Tuning a nanobody against the SH2 domain of SH2 domain-containing protein 4A

The target was the SH2 domain of human SH2 domain-containing protein 4A: WFHGILTLKKANELLLSTGMPGSFLIRVSERIKGYALSYLSEDGCKHFLIDASADAYSFLGVDQLQHATLADLVEYHKEEPITSLGKELLLYPC

The starting binder was this nanobody: EVQLVESGGGVVQPGRSLRLSCAASGFTISSNLMHWVRQAPGKGLEWIGNIWSDGTTKYNPSLKSLVTISRDDSTNTLYLQMNSLRAEDTAIYYCARSPDGGGIDEYDDGENYWGKGTLVTVSS

Here is the predicted structure of the unmutated complex.
């Protein structure tokens, strides 16, 4: 699920090619100079920014829970939605 | 249609205070979750805090004592008050909009707009 440097547009193409809501990947965005989690929802693609500034990983502006690794963040959100109002579960690694 | 314009940046001496503004158009800030985010040179994005539609604010715990987020609904403007500025506070400061109480999102077009940023340089 980790893709290194990948543009938002290429992430959209990969996710849409799966056709499965719950498909996800983690990438490095050169535009923001950081990690992003790209996710296919039933309503289209979302690209959540990841805060890595505290020697830990969390979703920028949403999640107070910090994870020691990106793998820990992914594992946690297989069963816990990313946002308080959303239903984003990481089901299918792309 | 949606636009965010940050202003108020500049060169400021250590220990001083600075208030940044974010003028919004194309939507009503009091009906949205709004964030402040910054990026220091060569660093990743750092979340500063947010203000919810009901006026509730939340802050990055490491910055909570130094910053205050407010808004003026009559001018559709978001504010960031920063106190006791230090050299490590040198960064480009952005405001950002999140739909539906969600996270800060990267996009080409659509709902989660970022401003262009305003540079704050803290230098003696």
């Amino acid at each position: 699920w980790f893709h290194g440097i990948l543009t938002l547009k290429k992430a959209n193409e990969l996710l849409l090619s799966t056709g499965m809501p719950g498909s996800f990947l983690i990438r490095v965005s050169e535009r923001i100079k950081g990690y992003a989690l790209s996710y296919l929802s039933e309503d289209g693609c979302k690209h959540f920014l990841i805060d890595a500034s505290a020697d830990a990983y969390s979703f920028l502006g949403v999640d107070q829970l910090q994870h020691a690794t990106l793998a820990d963040l992914v594992e946690y959100h297989k069963e816990e939605p990313i946002t308080s109002l959303g239903k984003e579960l990481l089901l299918y690694p792309c | 249609e949606v636009q965010l314009v940050e202003s108020g940046g500049g060169v400021v001496q250590p220990g001083r205070s600075l208030r940044l503004s974010c003028a919004a158009s194309g939507f009503t800030i009091s009906s949205n979750l709004m964030h402040w985010v910054r990026q220091a040179p060569g660093k990743g994005l750092e979340w500063i805090g947010n203000i919810w539609s009901d006026g509730t604010t939340k802050y990055n715990p490491s910055l909570k004592s130094l910053v205050t987020i407010s808004r003026d609904d009559s001018t559709n403007t978001l504010y960031l008050q920063m106190n006791s500025l230090r050299a490590e506070d040198t960064a480009i400061y952005y405001c950002a909009r999140s739909p539906d109480g969600g996270g800060i999102d990267e996009y080409d077009d659509g709902e989660n707009y970022w401003g262009k940023g305003t540079l704050v340089t803290v230098s003696s």

All structures and changes in binding described here were computed, not measured. Residues are numbered sequentially along each chain, not by an antibody scheme.

The starting design laid its CDR3 loop along a target strand. Binder Ile104 made backbone hydrogen bonds with target Leu49 and Leu60, binder Asp105 rested on target His47, and binder Glu106 reached target Arg27 and Arg31. Framework residues Val37, Leu45, Trp47 and Trp114 covered a nonpolar patch formed by target Ile32, Leu49, Leu60 and Gly61, and His35 of CDR1 also met Gly61. Each round made substitutions in the best binder so far, called the parent, and was compared with it.

Round 1. Gly103→Val, in CDR3, left predicted affinity about the same. The glycine had only grazed target Leu60, Val62 and Thr83. Valine packed against target Phe48, Phe59, Val62 and Thr83, and binder Trp114 gained contact with target Leu60. The contacts did not explain why this extra packing brought no gain, and the starting design remained the parent.

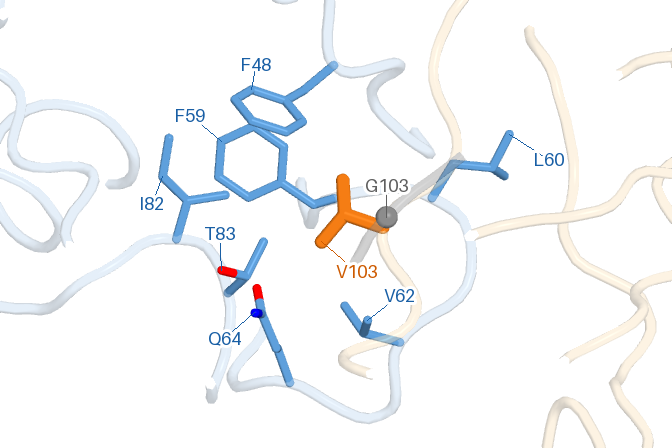
Gly103→Val, with the old residue in gray, the new side chain in orange, and target residues including Phe48, Phe59 and Thr83 in blue. Here and below, any dashes link polar atoms that lie close in one sampled model; the discussion ignores those that don't recur across predictions.

Round 2. With Glu106→Gln and Asp108→Tyr in CDR3, predicted affinity fell. Glu106 had formed salt bridges with target Arg27 and Arg31 and a hydrogen bond to Ser29, whereas Asp108 had no consistent partner. The variant could not be placed reliably. Losing the charge that faced the arginines was a plausible cause, although the substitutions were not separated.

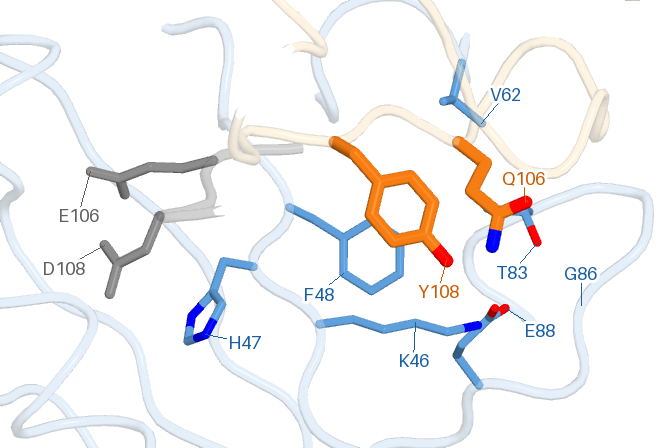
Glu106→Gln and Asp108→Tyr, overlaid on the parent's pose, with target Lys46, His47 and Phe48.

Round 3. Pairing Asp100→Asn with Glu106→Thr in CDR3 lowered predicted affinity. Asp100 had merely brushed target Leu85, while Glu106 had engaged both arginines. Threonine is short and neutral, so it probably could not stand in for glutamate, but no dependable pose emerged and either substitution may have contributed.

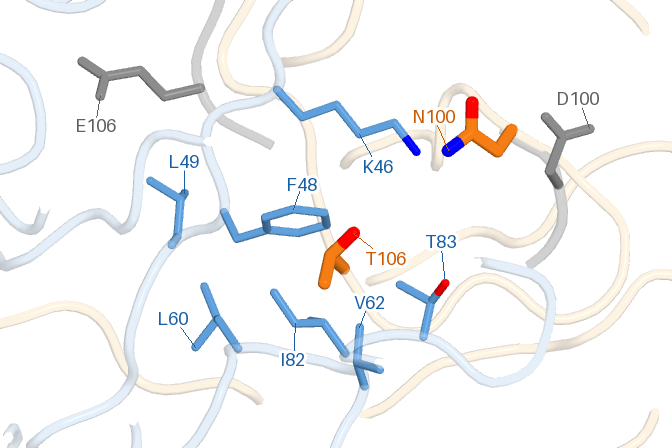
Asp100→Asn and Glu106→Thr, overlaid on the parent's pose, with target Phe48, Leu49 and Leu60.

Round 4. Ile104→Asp, in CDR3, made predicted affinity fall sharply. Isoleucine had lain against target Leu60 and Gly61 while its backbone paired with Leu49 and Leu60. The variant's placement was uncertain. Burying a carboxylate on this nonpolar surface would likely strip away its water without supplying a compensating charge.

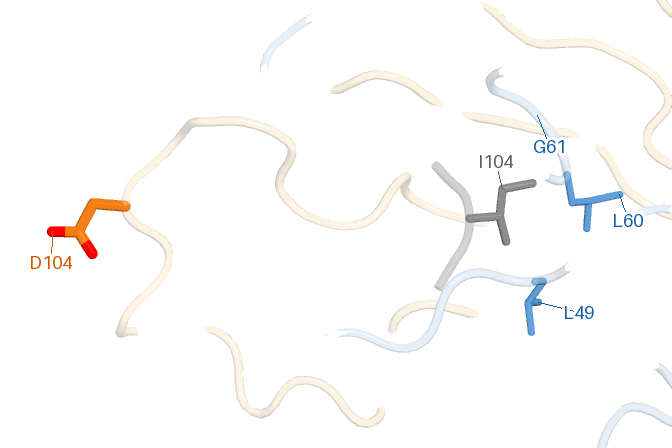
Ile104→Asp, overlaid on the parent's pose, with target Leu49, Leu60 and Gly61.

Round 5. After Ile104→Trp, predicted affinity fell. No clear binding mode replaced the isoleucine's fit against target Leu60 and Gly61. Tryptophan is largely nonpolar, so the result suggested that size mattered too: its rings may not have fitted where the two backbones ran so close.

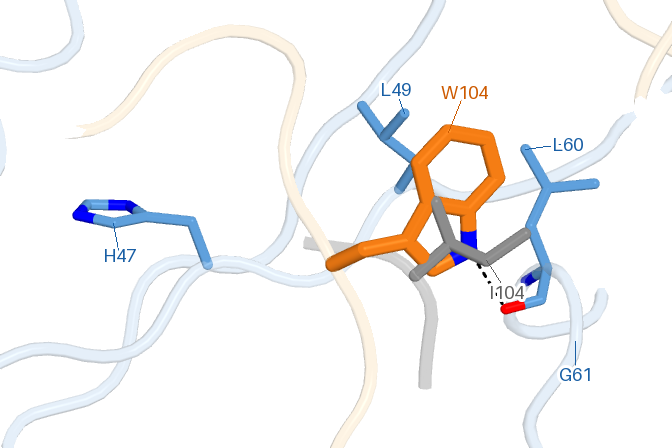
Ile104→Trp with target His47, Leu49, Leu60 and Gly61.

Round 6. Asn50→Thr, in CDR2, brought a fall in predicted affinity. Asparagine had made only glancing contact with target Gly61, and the variant had no trustworthy pose, so the contacts left this loss unexplained.

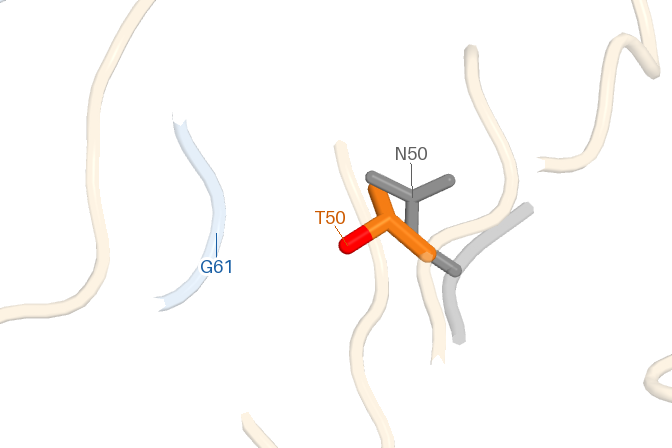
Asn50→Thr with target Gly61.

Round 7. When His35→Thr in CDR1 was combined with Gly101→Tyr in CDR3, predicted affinity fell. His35 had rested on target Gly61, and Gly101 had skimmed target Ser84 and Leu85. The new contacts could not be assigned with confidence. Threonine may have been too short to reach, or tyrosine may have restricted the loop.

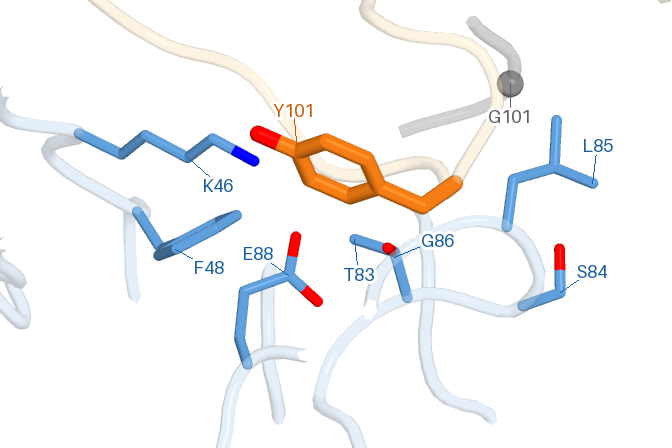
Gly101→Tyr, overlaid on the parent's pose, with target Thr83, Ser84 and Leu85.

Round 8. His35→Tyr sent predicted affinity steeply down. Histidine had sat against target Gly61, which has no side chain to move aside. The longer tyrosine may have collided with the target backbone there, although no reliable pose was available to confirm it.

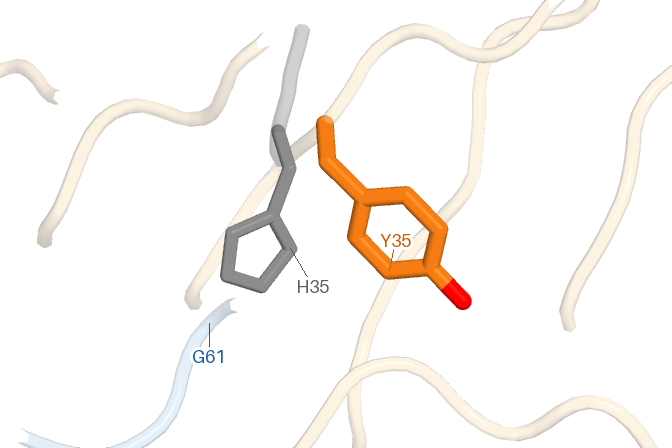
His35→Tyr with target Gly61.

Round 9. Asp105→Phe with Glu106→Thr left predicted affinity essentially level. The binder shifted: Phe105 packed against target Leu49 and Leu60 and paired backbones with Leu60, while Thr106 met target Phe48. The hydrogen bonds to target His47 and Ser29, the arginine salt bridges and the contact made by binder His35 disappeared. Meanwhile binder Trp47 and Lys58 reached target Val62, and binder Trp114 reached target Ile32. New packing apparently offset the lost polar contacts, but the starting design stayed the parent.

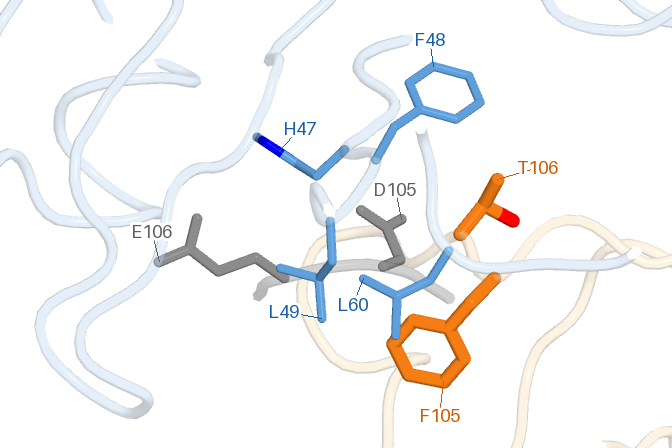
Asp105→Phe and Glu106→Thr, with the parent overlaid on the new pose, beside target His47, Phe48, Leu49 and Leu60.

Round 10. With Asp105→Glu, predicted affinity rose. Aspartate had touched target His47 and hydrogen-bonded to its backbone. Glutamate gave up that bond but lay across both His47 and Phe48. Since the charge was unchanged, the benefit probably came from the extra methylene and its reach toward the aromatic neighbor. Glu105 was carried forward.

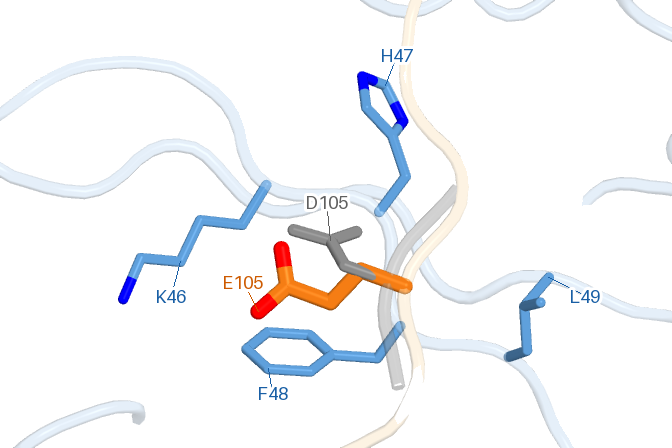
Asp105→Glu with target Lys46, His47, Phe48 and Leu49.

Round 11. Glu106→Leu together with Asp108→Met caused a large fall in predicted affinity. Leu106 kept the backbone pairing with target His47 but lost the salt bridges to Arg27 and Arg31, the bond to Ser29 and the surrounding packing. Asp108 had leaned on target Leu8 in this parent, whereas methionine hardly reached it. The pose moved, and new backbone hydrogen bonds from binder Trp114 and Gly115 to target Arg31 evidently did not compensate. Losing glutamate was the likelier cause, though it was not isolated.

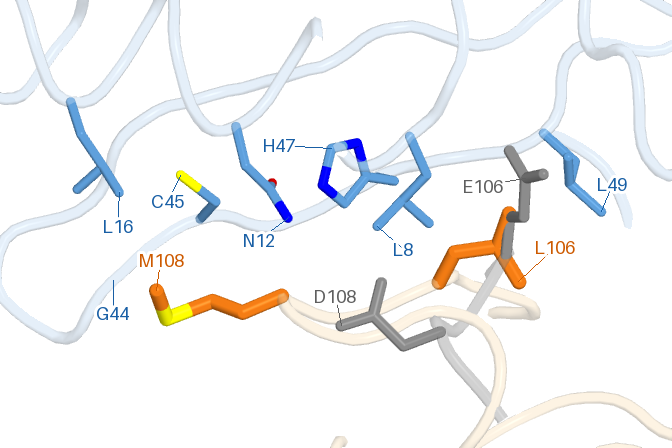
Glu106→Leu and Asp108→Met with target Leu8, Asn12, His47 and Leu49.

Round 12. Tyr107→Phe, in CDR3, made no appreciable difference to predicted affinity. Tyrosine had lightly touched target Leu8 and Arg31, and phenylalanine hydrogen-bonded to Arg31 through its backbone. The hydroxyl therefore seemed to contribute little. The parent kept Tyr107.

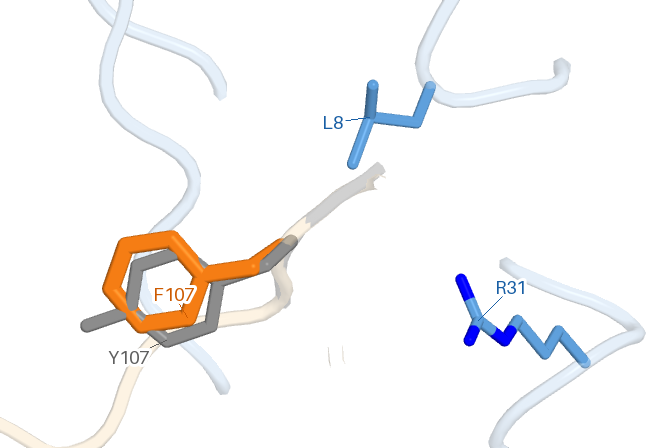
Tyr107→Phe with target Leu8 and Arg31.

Round 13. Ile104→Leu raised predicted affinity. Leucine preserved the backbone bonds with target Leu49 and Leu60 and the packing against Leu60, but no longer lay against Gly61. No added contact explained the gain. Moving the side-chain branch away from the backbone may have eased a tight fit, consistent with the loss seen for tryptophan. Leu104 joined Glu105 in the parent.

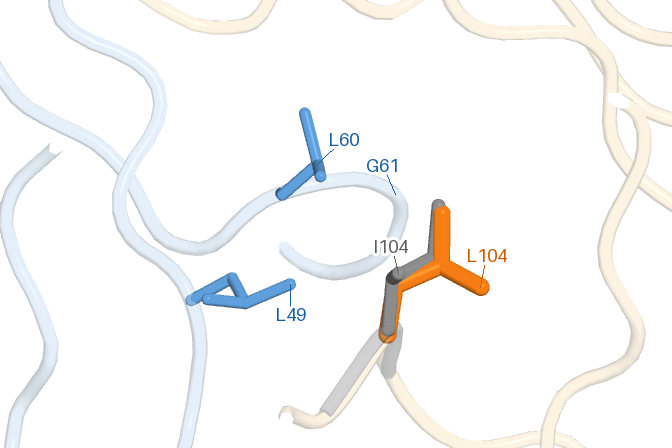
Ile104→Leu with target Leu49, Leu60 and Gly61.

Round 14. On combining Asn50→Met with Gly103→Val, predicted affinity rose. Both old residues had scarcely met the target. Met50 now packed against target Val62, as did binder Trp47, Trp52 and Lys58, and Val103 settled against target Phe48, Phe59 and Thr83. Binder His35 lost contact with target Gly61. Broader nonpolar coverage was the likely benefit. Val103 alone had been neutral in round 1, but on a different parent, so Met50 could not take sole credit. Both substitutions were kept.

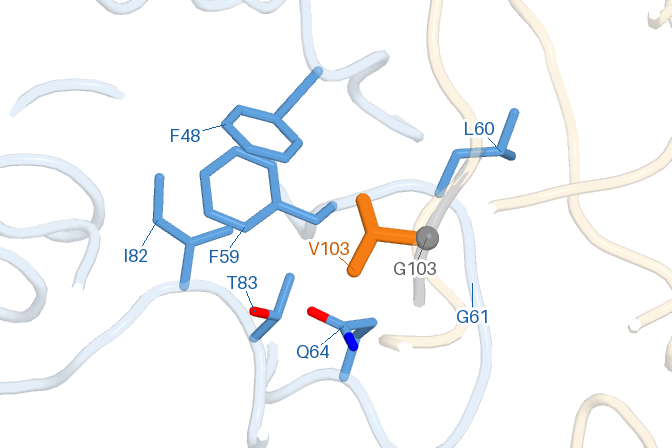
Gly103→Val with target Phe48, Phe59, Leu60 and Thr83.

Round 15. Glu105→Asp cut predicted affinity sharply. Aspartate regained its hydrogen bond to the backbone of target His47 but lost Phe48. Its neighbors also adjusted: binder Glu106 gained a backbone bond to target Arg31 but left Leu8 and Ile32, while binder Tyr107 traded the backbone bond it had made to Arg31 in this parent for contact with Leu8. Together with round 10, this suggested that the longer side chain packed better and helped position the loop. Glu105 stayed.

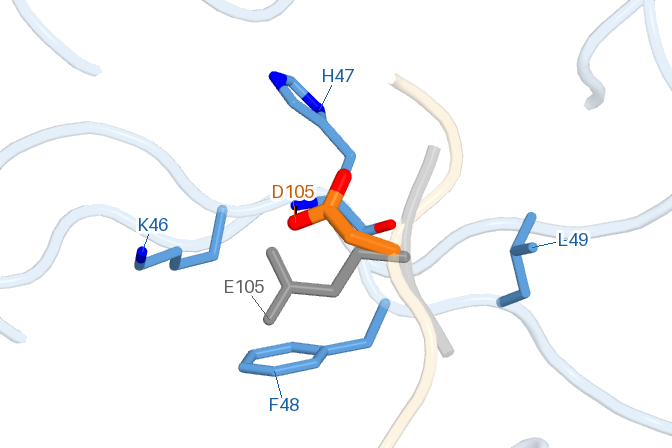
Glu105→Asp with target Lys46, His47, Phe48 and Leu49.

Round 16. Tyr107→Trp produced a steep fall in predicted affinity. Tryptophan retained the backbone hydrogen bond to target Arg31 and added packing against it, so the contacts did not account for the loss. Since phenylalanine had been tolerated on an earlier parent, the larger ring system may have strained the loop. The substitution was dropped.

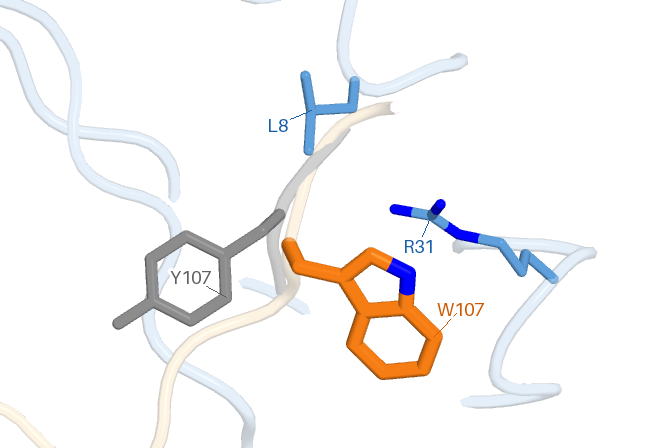
Tyr107→Trp with target Leu8 and Arg31.

The best design came from round 14 and carried Asn50→Met, Gly103→Val, Ile104→Leu and Asp105→Glu. Its predicted affinity was far above that of the starting design, and its interface was modelled with confidence.

Its sequence was: EVQLVESGGGVVQPGRSLRLSCAASGFTISSNLMHWVRQAPGKGLEWIGMIWSDGTTKYNPSLKSLVTISRDDSTNTLYLQMNSLRAEDTAIYYCARSPDGGVLEEYDDGENYWGKGTLVTVSS

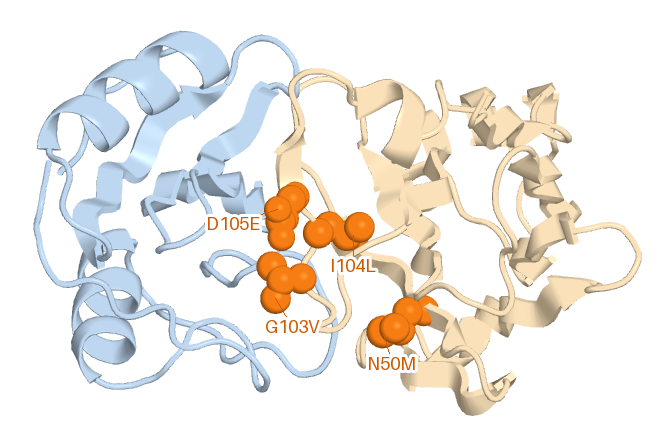
The whole final complex, with the target in pale blue, the binder in pale orange and the side chains that differ from the start as orange spheres.

Overall, the predictions favored a binder whose CDR3 paired backbones with the target, with Gly102 bonding to target Val62, Leu104 to target Leu49 and Leu60, and Glu106 to target His47. Binder position 104 did best with a medium-sized aliphatic side chain, and position 105 with a glutamate long enough to span target His47 and Phe48. At position 106, glutamate suited the site formed by target Arg27, Ser29 and Arg31. It was only ever replaced alongside another substitution, and predicted affinity held only in the repacked pose with Phe105.

Around that loop, the predictions favored nonpolar coverage. Binder Val37, Leu45, Trp47 and Trp114 surrounded target Leu60, while Met50 and Val103, favored as a pair, covered target Val62 and the patch around Phe48 and Phe59. Salt bridges from binder Lys58 to target Asp63 and from binder Asp108 to target Lys9 added polar contacts, though neither was tested alone. The changes to avoid in the binder, by these predictions, were aspartate or tryptophan at 104, the shorter acid at 105, uncompensated loss of the charge at 106, tryptophan at 107, tyrosine at 35 and threonine at 50.